# A nanobody against a Xanthobacter RelE/ParE toxin

Our target is a type II toxin-antitoxin system RelE/ParE family toxin from Xanthobacter: MSFRLRATARRNIETIDAYLRAESPAAAVRTASRFLSTFERLSLFPYSGEPSSRPGVRVTAVPGTRYIVTYRVLPTRDVEVIAVIHSAQNRKT

Our starting nanobody, numbered sequentially along its chain, is: QVQLVESGGALVQPGGSLRLSCAASGFLVIFMNMRWYRQAPGKEREWVAGMNPSGRGTSYEDSVKGRFTISRDDARNTVYLQMNSLKPEDTAVYYCNVEDDEDYWGQGTQVTVSS

Predicted complex (target, then binder):
């Protein structure tokens, strides 16, 4: 079992990384590492995220960050990461 | 736009060392299967080394094992190939590659090992 990123998720992550590097390169590296840890956990435990209102789409928080991941479990049991988005309640200005 | 730009290729003597760089944009290397390939004149492009997203799963073609090391700098979004104990048969254009829905390639960098 593995994970792969949909194009939208890759772009979300690139945008987040660019934003964080402008503030703190160290924070950008830490956040990318937490995204990776979350994706690897989903690869081992694909159903550990919560169901969403969209059929077949699940969600999970990224511990230590203000981000959430939306994803689906493919027929192969691989995980497809659909999006990485900021929680509105925790969004920096 | 996914882009890969290789650099660091040079003319070196047998037994020498060289470090190749692959600067990536449009994605973060930490999340991707990153690979080095090489192509000698008149030959098919061949796989040389690979690194999975965790960076712990590195693999090498038999003829380079122990001499070449793939590595990654996540802050610079750059993948490296450290090449030691270079031999004339290592002469090739070296290409960086990322495995995704489609394969993406850089333009390549020339390594020439000659006395």
């Amino acid at each position: 079992m593995s994970f792969r990123l949909r194009a939208t998720a890759r772009r979300n992550i690139e945008t987040i990384d660019a934003y964080l590097r402008a503030e703190s390169p160290a924070a950008a590296v830490r956040t990318a590492s937490r995204f990776l840890s979350t994706f690897e956990r989903l690869s081992l435990f694909p159903y550990s995220g919560e169901p969403s209102s969209r059929p077949g789409v699940r969600v999970t928080a990224v511990p230590g960050t203000r981000y959430i991941v939306t994803y689906r479990v493919l027929p192969t049991r691989d995980v497809e990461v659909i999006a990485v988005i900021h929680s509105a309640q925790n969004r920096k200005t | 736009q996914v882009q890969l730009v290789e650099s660091g290729g040079a003319l070196v003597q047998p037994g020498g060392s060289l470090r190749l760089s692959c600067a990536a944009s449009g994605f973060l290397v930490i999340f991707m299967n990153m690979r080095w390939y090489r192509q000698a004149p008149g030959k098919e492009r061949e796989w040389v080394a690979g690194m999975n997203p965790s960076g712990r799963g590195t693999s090498y073609e038999d003829s380079v094992k122990g001499r070449f090391t793939i590595s990654r700098d996540d802050a610079r979004n750059t993948v490296y190939l450290q090449m030691n104990s270079l031999k004339p048969e290592d002469t090739a254009v070296y290409y960086c590659n990322v495995e995704d829905d489609e394969d993406y390639w850089g333009q390549g960098t020339q390594v020439t090992v000659s006395s």

Every structure and outcome here comes from computational prediction of the interface, with nothing measured.

## CDR1 and the target's helices

We begin with I30H+F31I+D100S. In the binder's CDR1, Ile30 rests against the target's Ala32 and Leu36, while Phe31 fills a hydrophobic patch of Leu5, Ile13, Ala32, Phe35, Leu36 and Phe39. In CDR3, Asp100 forms a salt bridge with the target's Arg10. The variant ranks far lower, so the starting design remains our parent sequence. No reliable binding arrangement emerges. Disturbing hydrophobic packing and a charge pair together is probably too much, though we cannot divide the blame.

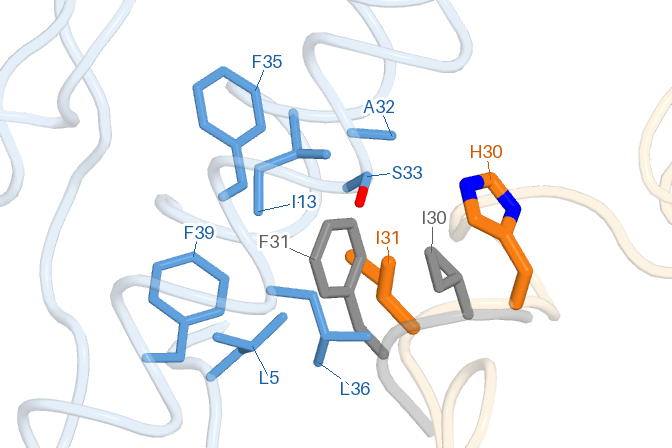
F31I and I30H near the target's Ile13, Leu36 and Phe39, with old side chains gray, new ones orange and target residues blue. Dashes in these pictures mark polar contacts in a single prediction; some don't hold up in repeat predictions, and the text doesn't count them.

Step 2 is G26P+L28F. The binder's Gly26 grazes the target's Glu14, and Leu28 lies against Ile13 and Asp17. The modelled interface deteriorates, and we keep the parent. Pro26 now presses on Glu14, and Phe28 faces Arg10 and Glu14. The binder's Phe27 meets Asp17 but loses its backbone hydrogen bond to Glu14, while Ile30 leaves Ala32 and Leu36. A stiffer backbone and a larger ring seem to pull the loop off its hydrophobic seat.

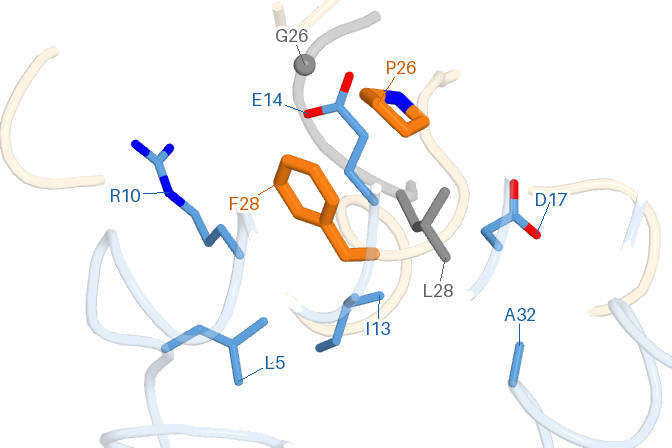
L28F and G26P beside the target's Arg10, Ile13, Glu14 and Asp17.

## Where CDR1 meets CDR2

Step 3, F31W+P53I, changes the binder's ring in the hydrophobic patch, along with the CDR2 proline that touches the target's Phe3 and Leu36. This is expected to hurt badly and is dropped. The model cannot place the variant with confidence. Tryptophan may be too large for the patch, or CDR2 may need proline's rigidity.

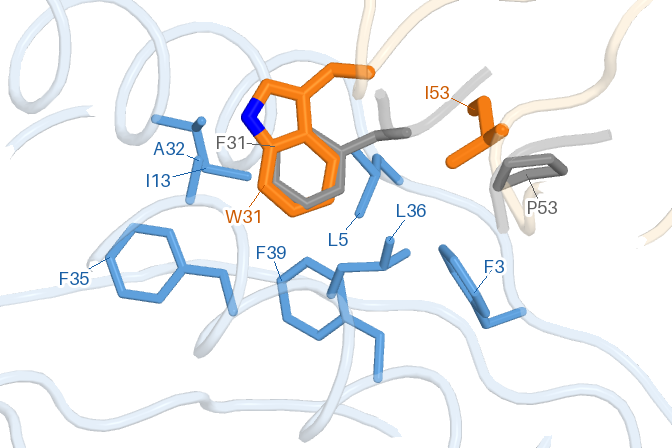
F31W and P53I with the target's Phe3, Leu5, Leu36 and Phe39.

Next comes L28W+P53Y, replacing the binder's leucine against the target's Ile13 and Asp17 and its proline against Phe3 and Leu36. We get what is expected to be a much weaker binder, so the parent stands. The docking is again uncertain. Both substitutions put large aromatics where compact side chains sat, making crowding a reasonable guess.

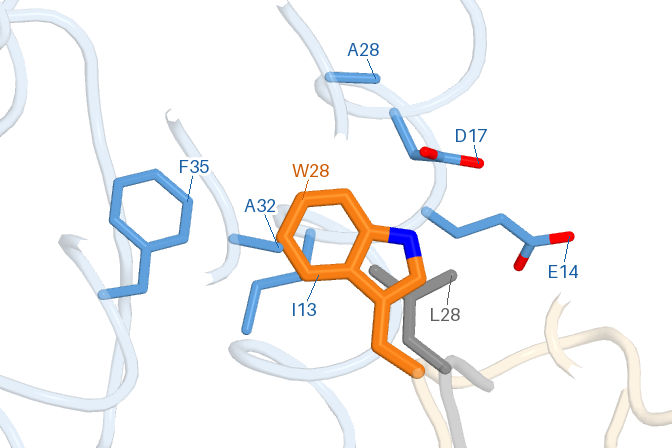
L28W near the target's Ile13, Glu14 and Asp17.

Step 5 is F27W+L28W+P53G. It alters those same two contacts, plus the binder's Phe27, whose backbone hydrogen-bonds to the target's Glu14. The variant ranks lower and is set aside, with no dependable structure to inspect. Adjacent tryptophans may overload CDR1, while glycine removes both the ring and the backbone restraint at position 53.

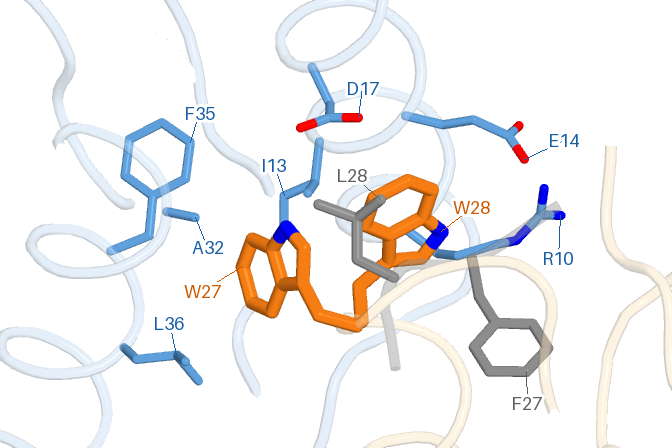
L28W and F27W beside the target's Arg10, Ile13, Glu14 and Asp17.

Now take L28K+S54A. The binder's Leu28 touches the target's Ile13 and Asp17, and Ser54 only brushes Leu36 and Glu40. The pair is predicted to diminish binding, and the parent stays. You might imagine lysine pairing with Asp17, but there is no trustworthy complex to support that. Perhaps leucine's nonpolar contact with Ile13 matters more than a possible salt bridge.

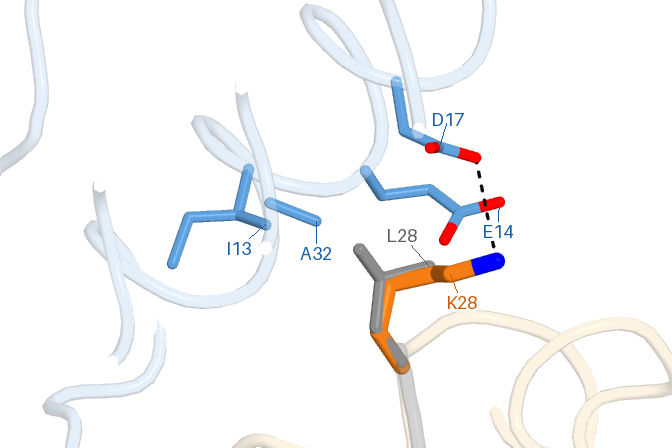
L28K near the target's Ile13, Glu14 and Asp17.

Step 7 is M32F+S54G. The binder's Met32 has no consistent partner on the target, and Ser54 sits lightly beside Leu36 and Glu40. The modelled interface improves, and this becomes the parent sequence. Phe32 settles against the target's Leu5 and Arg10, while Gly54 still skims Leu36. The binder's Gly26 gains a backbone hydrogen bond to Arg10, although Phe27 loses its bond to Glu14 and Ile30 lets go of Ala32. An aromatic ring suits both a leucine and an arginine, with its long stem and flat charged tip. Phe32 is thus a plausible source of the gain, but glycine may contribute too.

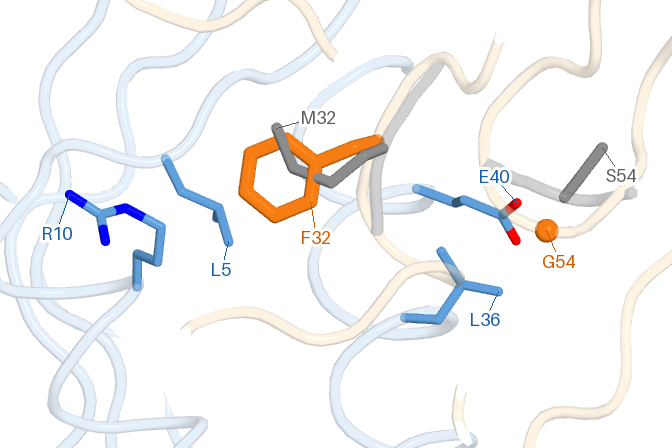
M32F and S54G with the target's Leu5, Arg10, Leu36 and Glu40.

From this parent we make I30T+F32K. The binder's Ile30 leans on the target's Leu36, and Phe32 on Leu5 and Arg10. The variant ranks far lower and is discarded. Thr30 hardly reaches Leu36, and Lys32 puts a positive charge close to Arg10. The binder's Gly26 and Phe27 both lose Arg10, and Leu28 loses Ile13. Repulsion and thinner hydrophobic contact probably loosen the whole loop.

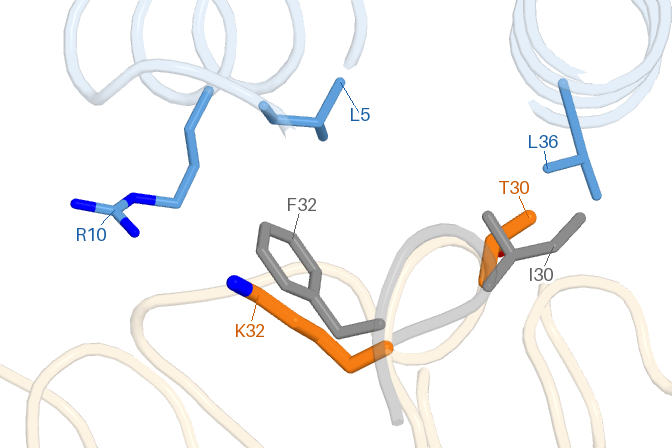
F32K and I30T near the target's Leu5, Arg10 and Leu36.

Step 9, L28K+F31I, replaces the binder's leucine at the target's Ile13 and Asp17, and its phenylalanine in the hydrophobic patch. Binding is predicted to diminish sharply, so we stay with the step 7 design. No clear binding mode appears. Both old side chains touch Ile13, and changing them together may leave CDR1 poorly anchored.

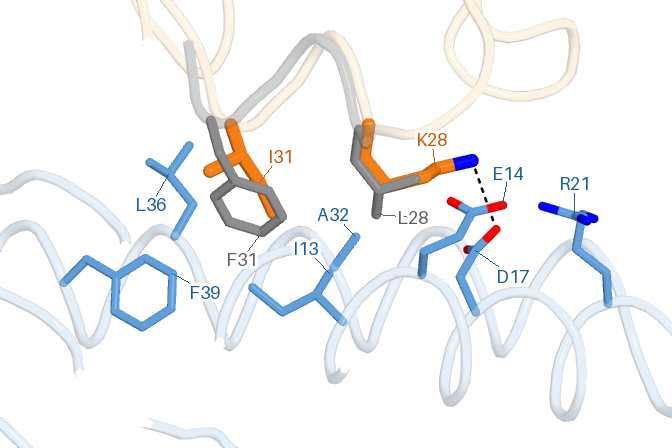
F31I and L28K beside the target's Ile13, Asp17, Leu36 and Phe39.

## The edges of CDR2 and CDR3

Step 10 is G57T+E99K+D101E. The binder's Gly57 and Glu99 make no lasting contact with the target, and Asp101 just brushes its Arg4. These substitutions are expected to help, and all three enter the parent sequence. None of the new side chains holds on to the target, though the backbone hydrogen bond from the binder's Gly26 moves from Arg10 to Glu14. The contacts do not explain this gain; loop shape or overall charge could be involved.

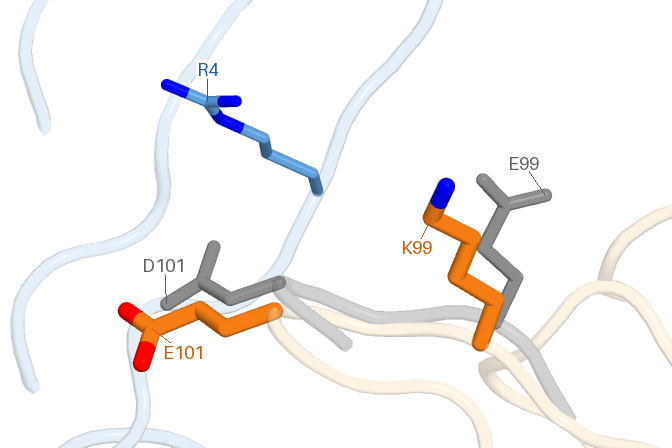
D101E and E99K with the target's Arg4.

Then we try L28K+G54I. The binder's Leu28 still lies on the target's Ile13 and Asp17, and Gly54 is just within reach of Leu36. This is expected to be a far weaker binder, and the parent is unchanged. Its placement is unresolved. Lysine at 28 has now accompanied different partners without success, which casts suspicion on it, although a branched side chain at 54 could also strain CDR2.

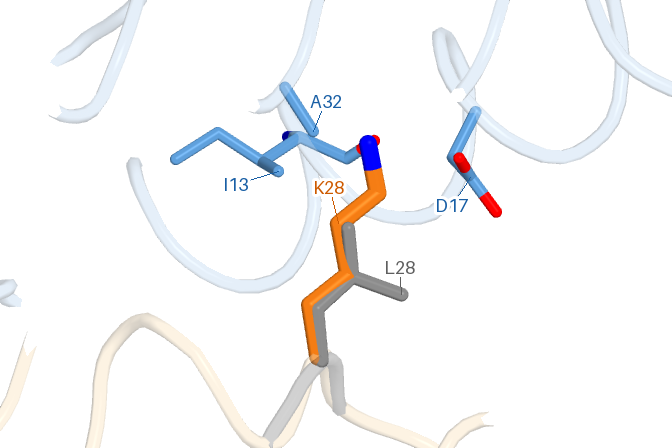
L28K, laid onto the earlier design's pose, near the target's Ile13, Asp17 and Ala32.

## The middle of CDR1

Step 12 is L28F+F32I, which removes the binder's leucine at the target's Ile13 and Asp17 and its ring at Leu5 and Arg10. The variant ranks far lower and goes no further. Without a reliable complex we can only infer why, but both new residues are hydrophobic, so greasiness alone seems insufficient. Each site probably needs a particular shape.

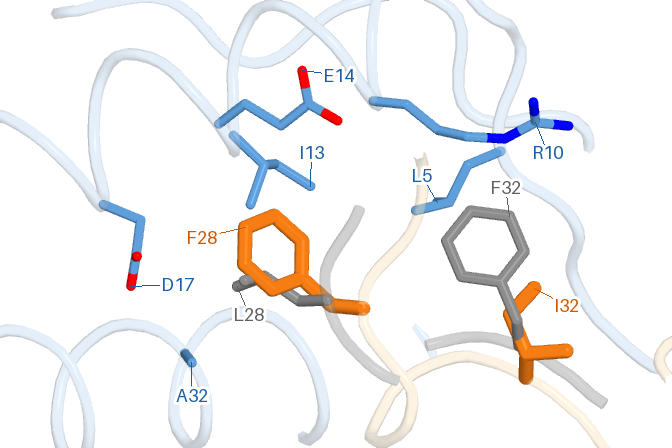
L28F and F32I with the target's Leu5, Arg10, Ile13 and Asp17.

In step 13, L28D+F31V, the binder's Leu28 starts against the target's Ile13 and Asp17, and Phe31 in the hydrophobic patch. The pair is expected to hurt severely, and we keep the parent. The prediction settles on no convincing arrangement. Aspartate would bring a negative charge toward Asp17, and valine may be too short to fill the patch.

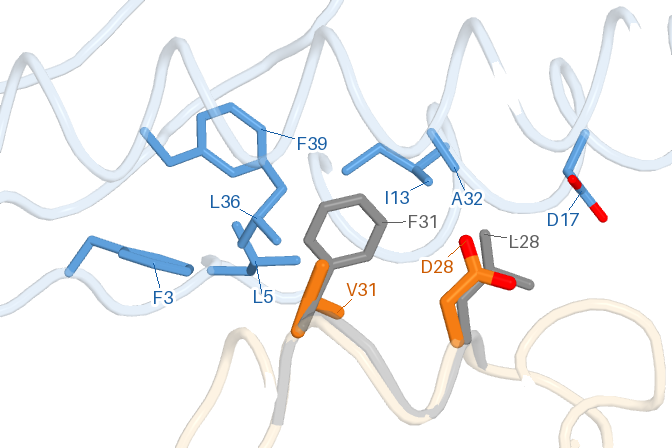
F31V and L28D, laid onto the earlier design's pose, near the target's Ile13, Asp17, Leu36 and Phe39.

Step 14 is V29T+F31L. The binder's Val29 has no regular contact with the target, whereas Phe31 spans Leu5, Ile13, Ala32, Phe35, Leu36 and Phe39. The change is predicted to boost binding, and we carry both substitutions forward. Thr29 also stays clear of the target. Leu31 retains Ile13, Leu36 and Phe39 and gives up the rest, so touching more residues is not automatically better. Leucine branches farther from the backbone than isoleucine or valine and is less bulky than an aromatic, which may let it fit more comfortably. Threonine could also help indirectly.

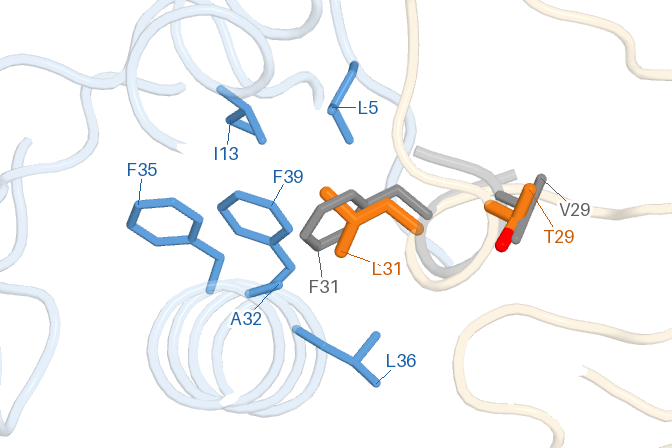
F31L and V29T with the target's Leu5, Ile13, Phe35, Leu36 and Phe39.

## Around the target's Arg10 and its hydrophobic patch

Now consider F27S+P53V+D100L. In the current parent, Phe27 lies against the target's Arg10, Pro53 against Phe3, and Asp100 makes the salt bridge to Arg10. The modelled interface deteriorates markedly, so the parent stays. Ser27 only grazes Glu14, Val53 meets Leu36 instead of Phe3, and Leu100 touches Arg10 but cannot pair with its charge. Taking both a ring and an acid away from that arginine is a likely cost.

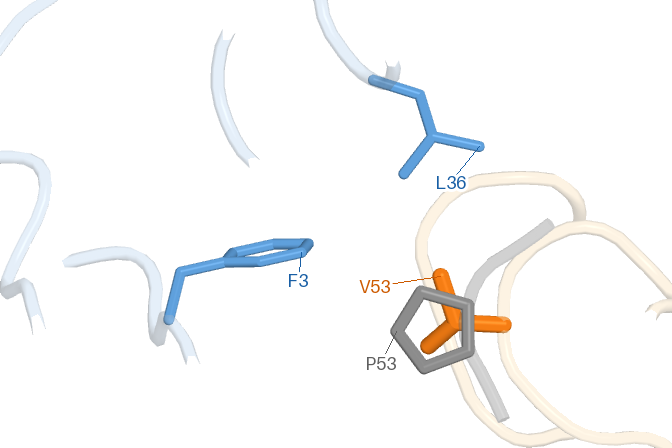
P53V beside the target's Phe3 and Leu36.

Step 16 is L31F+N33P. The binder's Leu31 contacts the target's Ile13, Leu36 and Phe39, while Asn33 has no stable partner. The variant ranks lower and is not kept. Phe31 recovers its wider reach, including Leu5, Ala32 and Phe35, and Pro33 stays off the target. This fits a preference for leucine at 31, but proline could itself distort the loop, so the comparison is not clean.

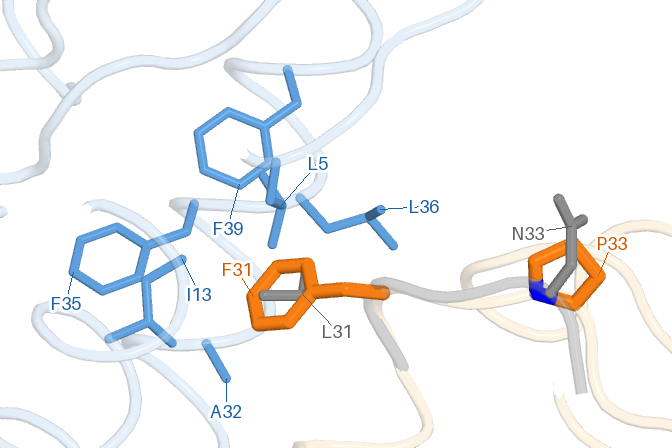
L31F and N33P near the target's Leu5, Ile13, Ala32, Leu36 and Phe39.

Step 17 is G26S+F32M+D100E. All three old residues meet the target's Arg10: Gly26 through a backbone hydrogen bond, which in this parent is back on the arginine, Phe32 through a ring that also touches Leu5, and Asp100 through its charge. We get what is expected to be a much weaker binder, and leave it behind.

The nanobody shifts on the target. Ser26 only brushes Asp17, and Met32 keeps Arg10 but loses Leu5. The binder's Leu28 trades Asp17 for Glu14 and Leu31 picks up Phe35, while Phe27 leaves Arg10 and the framework's Asp74 loses its backbone hydrogen bond to Arg21. Glu100 still forms the salt bridge, suggesting that charge pairing cannot make up for altered geometry.

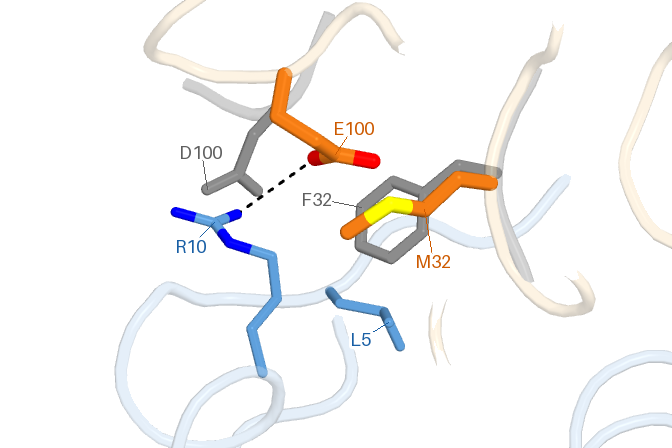
F32M and D100E with the target's Leu5 and Arg10.

Step 18, G26A+F27S+F32L, changes the binder's glycine that hydrogen-bonds to the target's Arg10, the ring at 27 that rests on it, and the ring at 32 that touches both it and Leu5. This is predicted to diminish binding greatly, and the parent holds. No credible placement is found. Arg10 would lose both aromatic neighbours, and alanine may restrict a backbone shape that glycine allows.

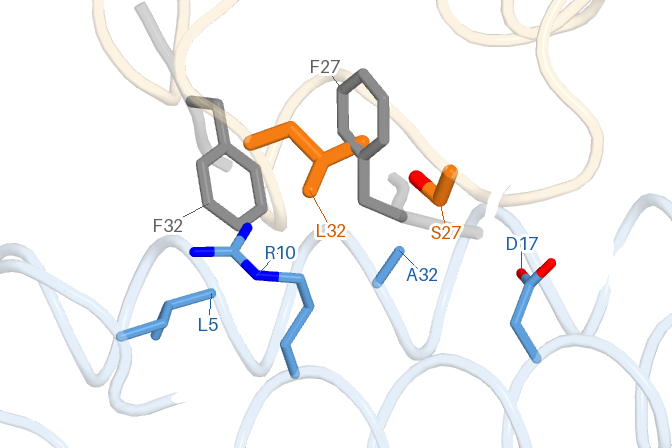
F32L and F27S near the target's Leu5, Arg10 and Asp17.

## The whole interface

The best design is the one from step 14, carrying V29T+F31L+M32F+S54G+G57T+E99K+D101E. It ranks far higher than the start, and its interface is predicted with confidence.

Its sequence is: QVQLVESGGALVQPGGSLRLSCAASGFLTILFNMRWYRQAPGKEREWVAGMNPGGRTTSYEDSVKGRFTISRDDARNTVYLQMNSLKPEDTAVYYCNVKDEEDYWGQGTQVTVSS

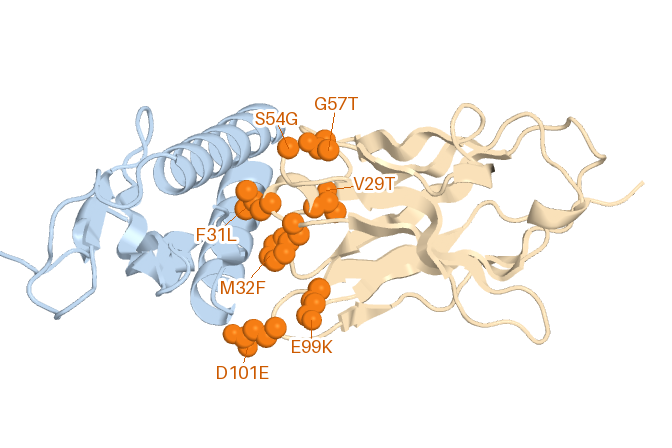
The whole final complex, with the target pale blue, the binder pale orange and side chains that differ from the start as orange spheres.

## What this target wants

The predictions favor a binder that surrounds the target's Arg10. Here that means aromatic rings at binder positions 27 and 32, a backbone hydrogen bond from Gly26, a salt bridge from Asp100 and contact from the framework's Val2. Phe32 also reaches the target's Leu5.

On the hydrophobic face, they favor medium-sized nonpolar side chains: the binder's Leu28 against the target's Ile13 and Asp17, Ile30 against Leu36, Leu31 against Ile13, Leu36 and Phe39, and Pro53 against Phe3, followed by a small Gly54. Polar contacts complete the edges, with the binder's Arg56 pairing with the target's Glu40, and the backbone of its Asp74 and Ala75 bonding to Arg21.

Because substitutions always came in groups, the warnings are patterns rather than single-residue rules. The predictions disfavor charged or aromatic residues at binder position 28, polar ones at 30, and tryptophan, isoleucine or valine at 31. They also argue against replacing Gly26 or Pro53, and against offering Arg10 a positive charge where it has a ring or an acid.